# Fitting a minibinder to an AAA+ ATPase domain

The site on this Bacteroidota AAA+ ATPase domain-containing protein posed a problem of mixed chemistry. Across its strands, loops and helices, nonpolar side chains lay among charged and polar ones, and a binder had to cover the former without stranding the latter away from water. All structures here were modeled, so every effect on binding is a prediction, not a measurement.

Target sequence: MPFFQERPGKISQIRKFNTRFNNPYLRIMIFLLTGDSGSGKTTLLKELASQFTANGIITGGFTAPGSWLNGKRSGFTLHDLYNKLDYVLAETGKSGSEMYGRFVFNEETLKSGNHLLSTQAAQNDIDLIVVDEVGPYELSGKGWAPALNILAKSPRPQIWAVRPELIADVQSSWAFTPSAVFPVLHQKADDIFQKICKQCNFPLK

Starting binder, 76 residues: MRIPFNLYEAESDEGDLIVALRYDVDTGEAEVIIYDLDTLEYVEGDLSLSRAVVESDELLTEVALREAERYLRERR

A model of the two together, with the target as the first chain:
Amino acid sequence: MPFFQERPGKISQIRKFNTRFNNPYLRIMIFLLTGDSGSGKTTLLKELASQFTANGIITGGFTAPGSWLNGKRSGFTLHDLYNKLDYVLAETGKSGSEMYGRFVFNEETLKSGNHLLSTQAAQNDIDLIVVDEVGPYELSGKGWAPALNILAKSPRPQIWAVRPELIADVQSSWAFTPSAVFPVLHQKADDIFQKICKQCNFPLK
Amino acid sequence: MRIPFNLYEAESDEGDLIVALRYDVDTGEAEVIIYDLDTLEYVEGDLSLSRAVVESDELLTEVALREAERYLRERR
């Protein structure tokens, strides 16, 4: 049996990604959906995702709906919009290595979610990426921050949910100008949907 | 004013990478980002690409391949 020394750093396969609606000269398009904690950002993102799906526009990324116990928020679920899978993202707990406030984050969910966001940014059939939410945890370099470093430079259209007081910090941290900022208050999902589709050249109806 | 943005997935026995190559067709100035899907870390770099490279999908892919292989060698 011959011995062959494996060459370090050898890439066995490389492939380029395309998008269905991508113009190679399109600008990076990040839309911000903004509102206070508990103002309905996740609900509006779910409505938007439903409208995109109904029109054949494939969404990736995540929503992070709250979990409730006895009328009190007990954690968050990560809902993968593309694969239609749920993961425990955070729960109220006594201790853990990934804590923010009273929540302990699930380390495997954070690792898997960062991997999925980064991979989905490069998937040819995904038209738009949803990130719910970019907040103080991400601004500290944790949570989704590793994947956001890739996403902020991706040509894939994206919606980031951000609290109003954090918008300037988020724009500075990832060095972008948003294509539009949509306050949750006084906005209908259909109006936001139409504006995003127009700017992204997504087919309408 | 548009700046093309190519994404690649590079597979290896030492791990998989996302390579993002953003480049200005007119000037040849480019930015490469390599995201390590195993460590969840990234490295940024700047490149200068010739006109022949910016006009060739095959040569742009070769640039991405070389940057990915360089990253894997340097990670060790």

Each trial made one mutation in the parent, meaning the best design up to that point.

## The binder's sheet and second helix

Trial 1 made I33→S in the binder's third strand, and the predicted affinity came out behind the parent's. Neither design settled into a reliable placement on the target, so contacts could not explain the loss. Serine offers less nonpolar surface and generally suits strands less well, and either may have mattered.

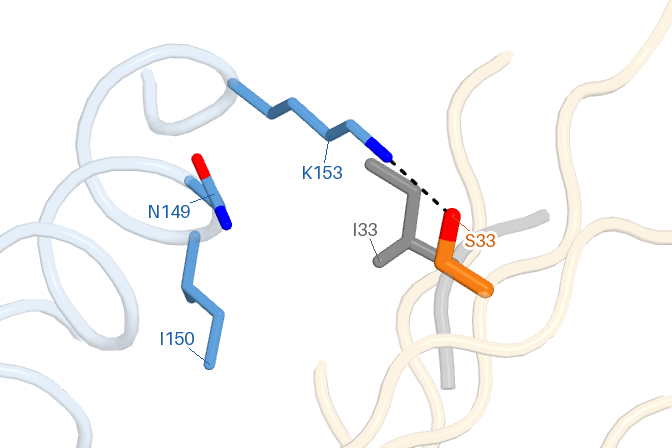
Binder mutation I33→S with target N149, I150 and K153; the old side chain is gray, the new one orange and the target's residues blue. Here and below, any dashes link polar atoms that lie close in one sampled model; the discussion ignores those that don't recur across predictions.

Trial 2 examined E69→L in the binder's second helix, and the computed result was rough parity with the parent. The binding geometry remained uncertain, so this exchange of charge for hydrocarbon taught little, and the parent stayed.

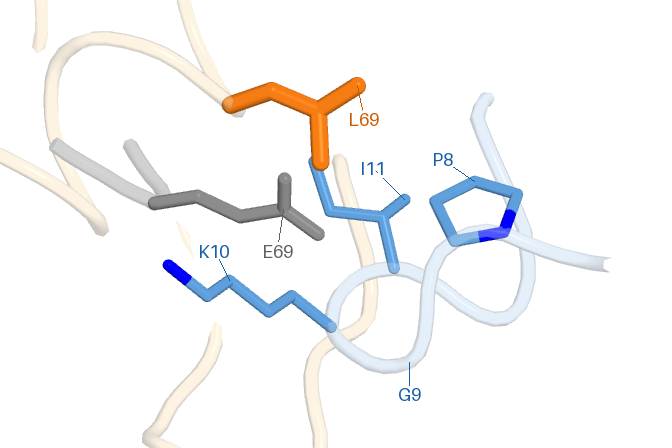
Binder E69→L with target P8, G9, K10 and I11.

With Y42→N in the binder's fourth strand, trial 3 had lower predicted affinity than the parent. Again there was no trustworthy arrangement to inspect, although asparagine, like serine, is a weaker strand former than the residue it replaced.

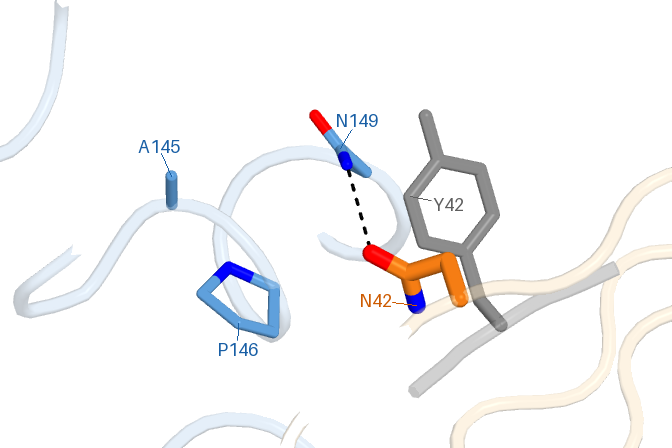
Binder Y42→N with target A145, P146 and N149.

Trial 4 made R22→I in the binder's second strand, and its modeled affinity came out ahead. The binder now took up a definite position, with its I22 against target K153. Arginine may have repelled that lysine, whereas isoleucine could lie along its hydrocarbon stem. This variant became the parent.

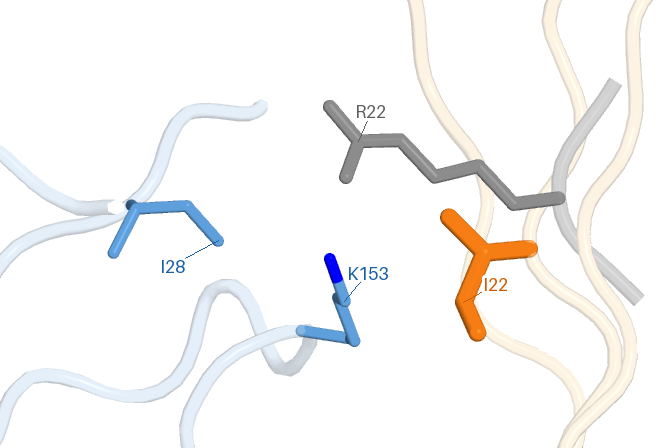
Binder R22→I with target I28 and K153.

## The strand pairing and the target's helical face

Trial 5 tested L7→V in the binder's first strand, and the prediction was a loss relative to the parent. Both residues formed a backbone hydrogen bond with target F17. Leucine also rested against target F17, T119 and A122, while the shorter valine reached only A122, which may have been costly in this parent.

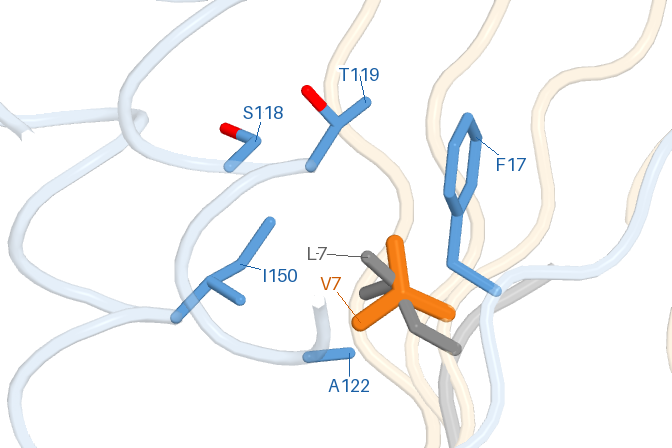
Binder L7→V with target F17, S118, T119, A122 and I150.

For Y35→L in the binder's third strand, trial 6 predicted far higher affinity. Tyrosine had touched target N114 and P146; leucine kept P146 and met I150, while binder L40 gained contact with target L110 and N114. A smaller, wholly nonpolar side chain probably suited the proline and isoleucine better and let the sheet settle closer. The mutation was carried forward.

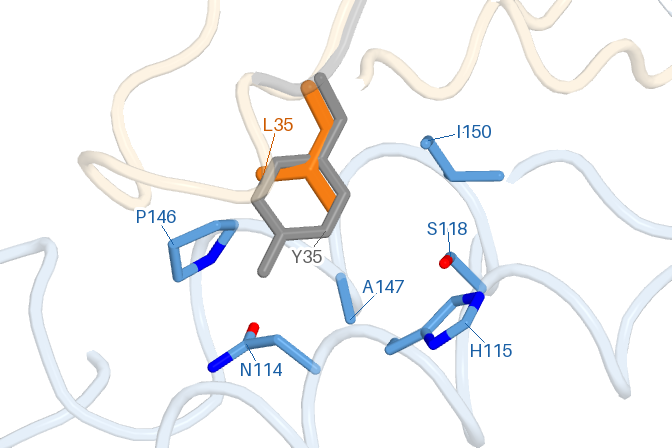
Binder Y35→L with target N114, H115, S118, P146, A147 and I150.

Trial 7 made L7→V again, now alongside binder L35, and the predicted affinity came out ahead of the parent's. The local contacts changed just as in trial 5, so they could not explain the reversal. Elsewhere, binder E31 reached target K153, and binder Y42 left target P146. The best size at position 7 apparently depended on how the rest of the sheet sat. Valine was kept.

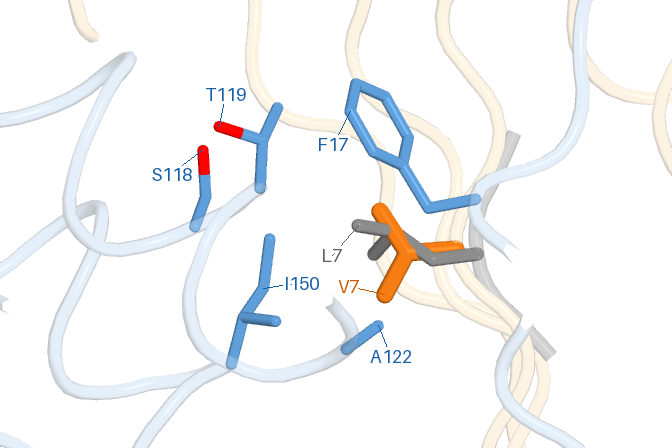
Binder L7→V with target F17, S118, T119, A122 and I150.

Trial 8 examined L37→W in a binder loop, with a large predicted loss as the result. Both side chains lay against target H115, and new contacts appeared elsewhere, including binder E9 with target F17. The contacts did not account for the drop, though the bulky indole may have fitted poorly.

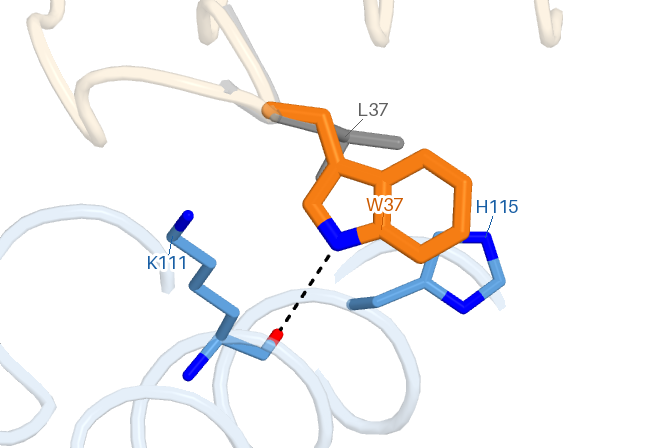
Binder L37→W with target K111 and H115.

## Along the target's N-terminal segment

The A64→L variant of trial 9, altered in the binder's second helix, had lower computed affinity. Alanine had only grazed target I14, and leucine found no lasting partner. Although binder T61 gained target I14, binder N6, Y8 and A10 lost contact with target K16, R15 and I14, respectively. The larger side chain may have disturbed the neighboring first strand.

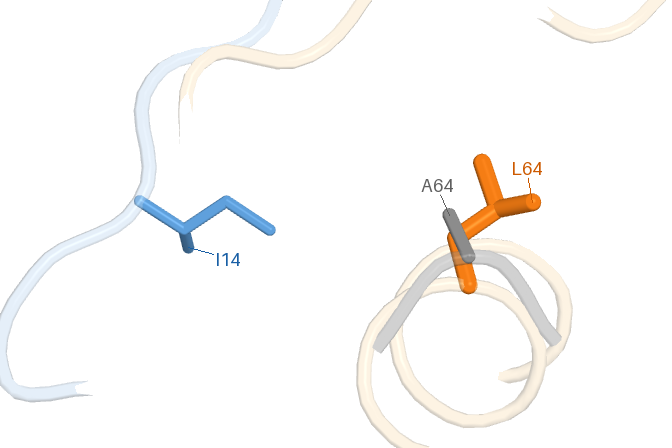
Binder A64→L with target I14.

Trial 10 made A68→V in the same helix, and the modeled affinity came out about even. Either residue touched target I11. Binder D13 gained a hydrogen bond to the backbone of target K10, but binder A10 lost target I11. The extra bulk brought no clear advantage and was not retained.

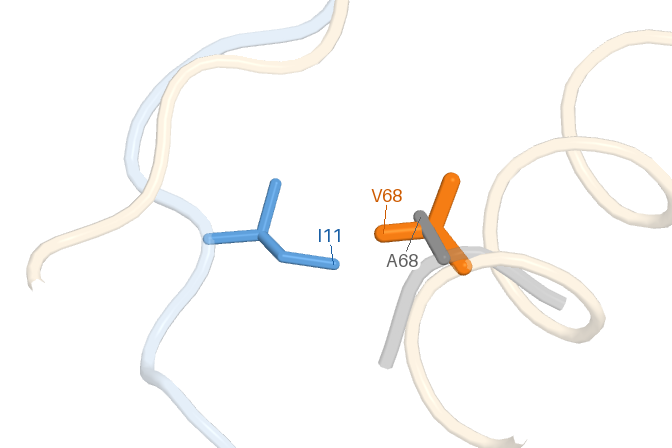
Binder A68→V with target I11.

In trial 11, Y23→Q in the binder's second strand gave approximate parity in predicted binding. Neither residue touched the target consistently, which probably explained the tolerance. A new hydrogen bond from binder N6 to target K16 did not tip the balance, and the parent stood.

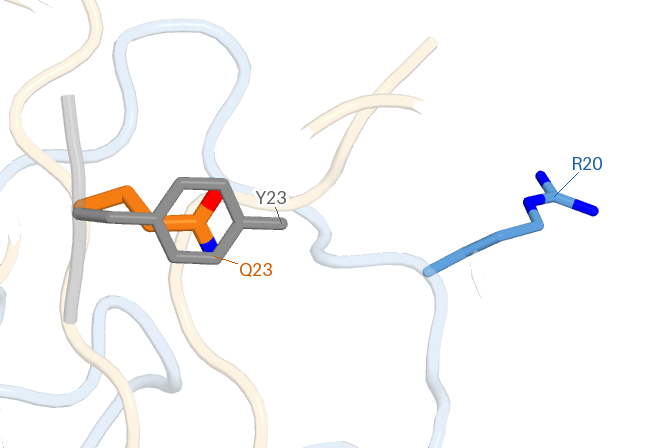
Binder Y23→Q with target R20.

For E69→D in the binder's second helix, trial 12 predicted affinity similar to the parent's. Glutamate had leaned on target I11, whereas aspartate formed a salt bridge with target R7. Exposed ion pairs often add little because water already stabilizes both charges. Together with trial 2, this suggested a permissive position, and glutamate remained.

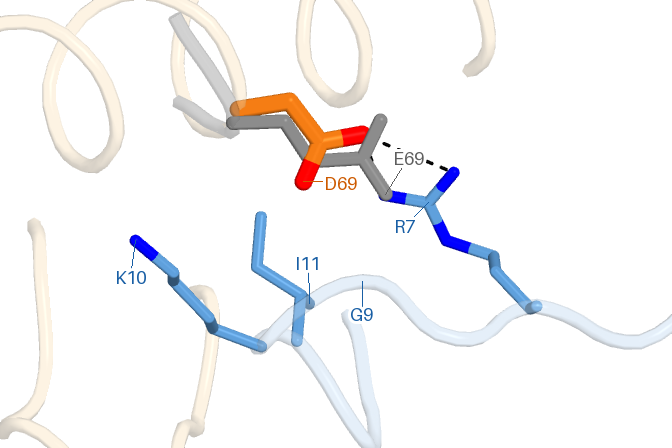
Binder E69→D with target R7, G9, K10 and I11.

## Across the sheet and back to the helix

Trial 13 made L40→G in the binder's fourth strand, and the predicted affinity came out far behind. Leucine had covered target L110, K111 and N114; glycine merely brushed P146. Hydrogen bonds from binder D38 to target K111 and binder Y42 to target N149 disappeared, as did the contact of binder I22 with target K153. Losing the side chain and adding flexibility probably loosened this whole flank.

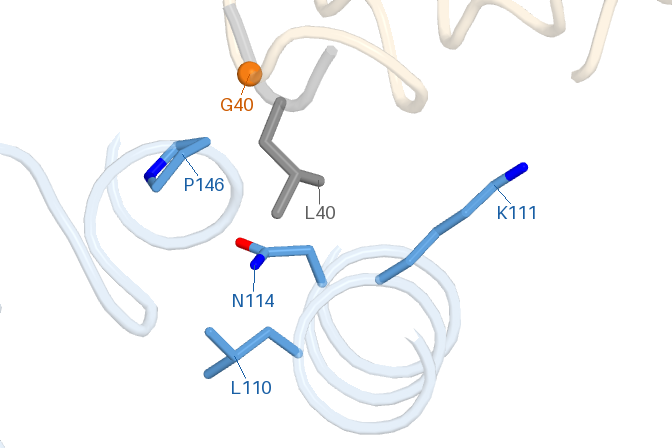
Binder L40→G with target L110, K111, N114 and P146.

Trial 14 examined P4→I in the binder's first strand, and the computed result was a gain. Neither residue held a lasting target contact, but binder V7 now lay against target F17. The benefit was probably indirect: proline lacks a backbone NH and restricts strand geometry, whereas isoleucine favors strands. This variant became the parent.

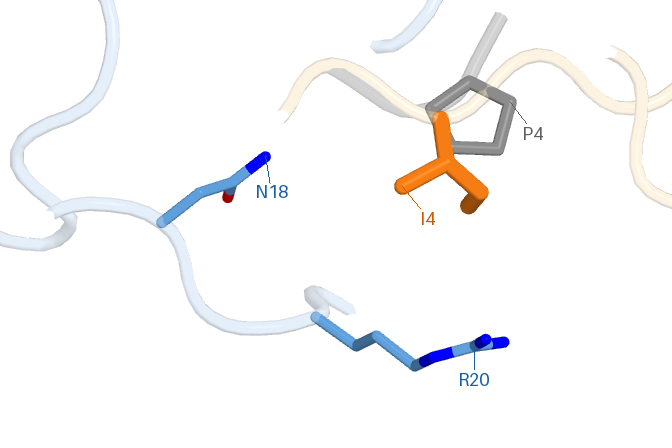
Binder P4→I with target N18 and R20.

With I18→F in the binder's second strand, trial 15 had much lower predicted affinity. Isoleucine had nestled against target S118 and I150. Phenylalanine kept S118 and reached target F17 and T119, but gave up I150. The ring apparently could not fill the space in the same way, and its new neighbors did not compensate.

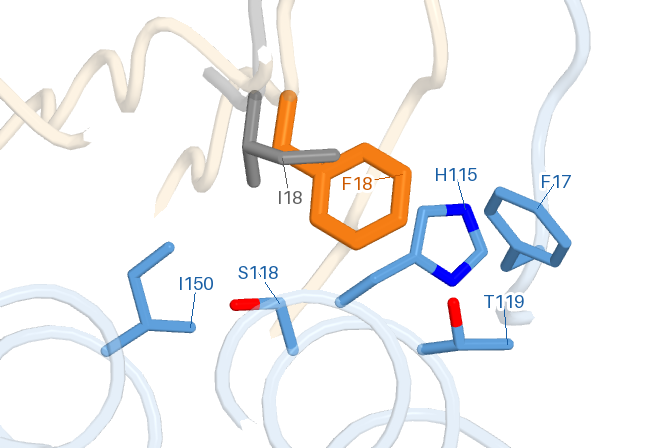
Binder I18→F with target F17, H115, S118, T119 and I150.

Trial 16 made V7→E in the binder's first strand, and the modeled affinity came out far behind. Glutamate preserved the backbone bond to target F17 and the contacts with F17 and A122, but brought a charge into nonpolar surroundings, probably at a steep cost in lost hydration. Binder F5 also lost target A121 and A122, and binder N6 lost target K16.

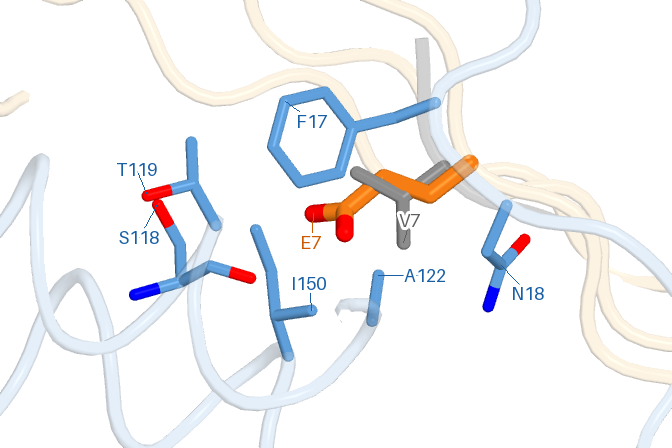
Binder V7→E with target F17, N18, S118, T119, A122 and I150.

Trial 17 tested L65→I in the binder's second helix, and the prediction was near parity. Leucine had touched target I11, and isoleucine added I14, while binder Y8 lost target R15, among other shifts. These isomers seemed to serve about equally, so the parent was retained.

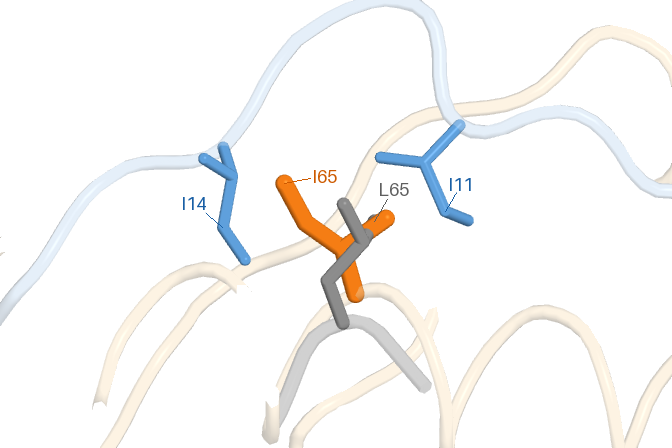
Binder L65→I with target I11 and I14.

## The complete interface

The best design came from trial 14 and carried P4→I, L7→V, R22→I and Y35→L. It was predicted to bind far better than the start, through a confidently modeled interface.

Final binder: MRIIFNVYEAESDEGDLIVALIYDVDTGEAEVIILDLDTLEYVEGDLSLSRAVVESDELLTEVALREAERYLRERR

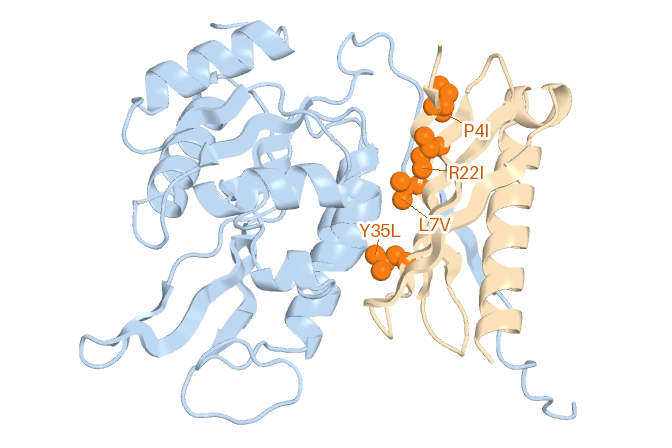
The final complex, with the target pale blue, the binder pale orange and the side chains that differ from the start as orange spheres.

The predictions favored a binder whose first strand paired with the target, with backbone hydrogen bonds from binder V7, E9 and E11 to target F17, R15, S12 and Q13. That strand did best with isoleucine rather than proline at position 4 and a nonpolar residue at 7, where valine surpassed leucine only once L35 was present.

Against the target's helices, the predictions favored medium-sized aliphatic side chains: binder I18 and L35 on target I150, binder I22 on target K153, binder L37 on target H115, and binder L40 on target L110, K111 and N114. Binder I33 and Y42 also joined the final interface, although their replacements were tried only while the placement was uncertain. Binder F5 spanned target A121, A122 and I150, and salt bridges linked binder E31 to target K153 and binder D57 to target K16, but those binder residues were never varied.

Binder positions 65, 68 and 69, near target I11, tolerated the changes tried, as did position 23. The predictions argued against aromatic bulk at binder positions 18, 35 and 37, glutamate at 7, arginine at 22, glycine at 40 and leucine in place of A64.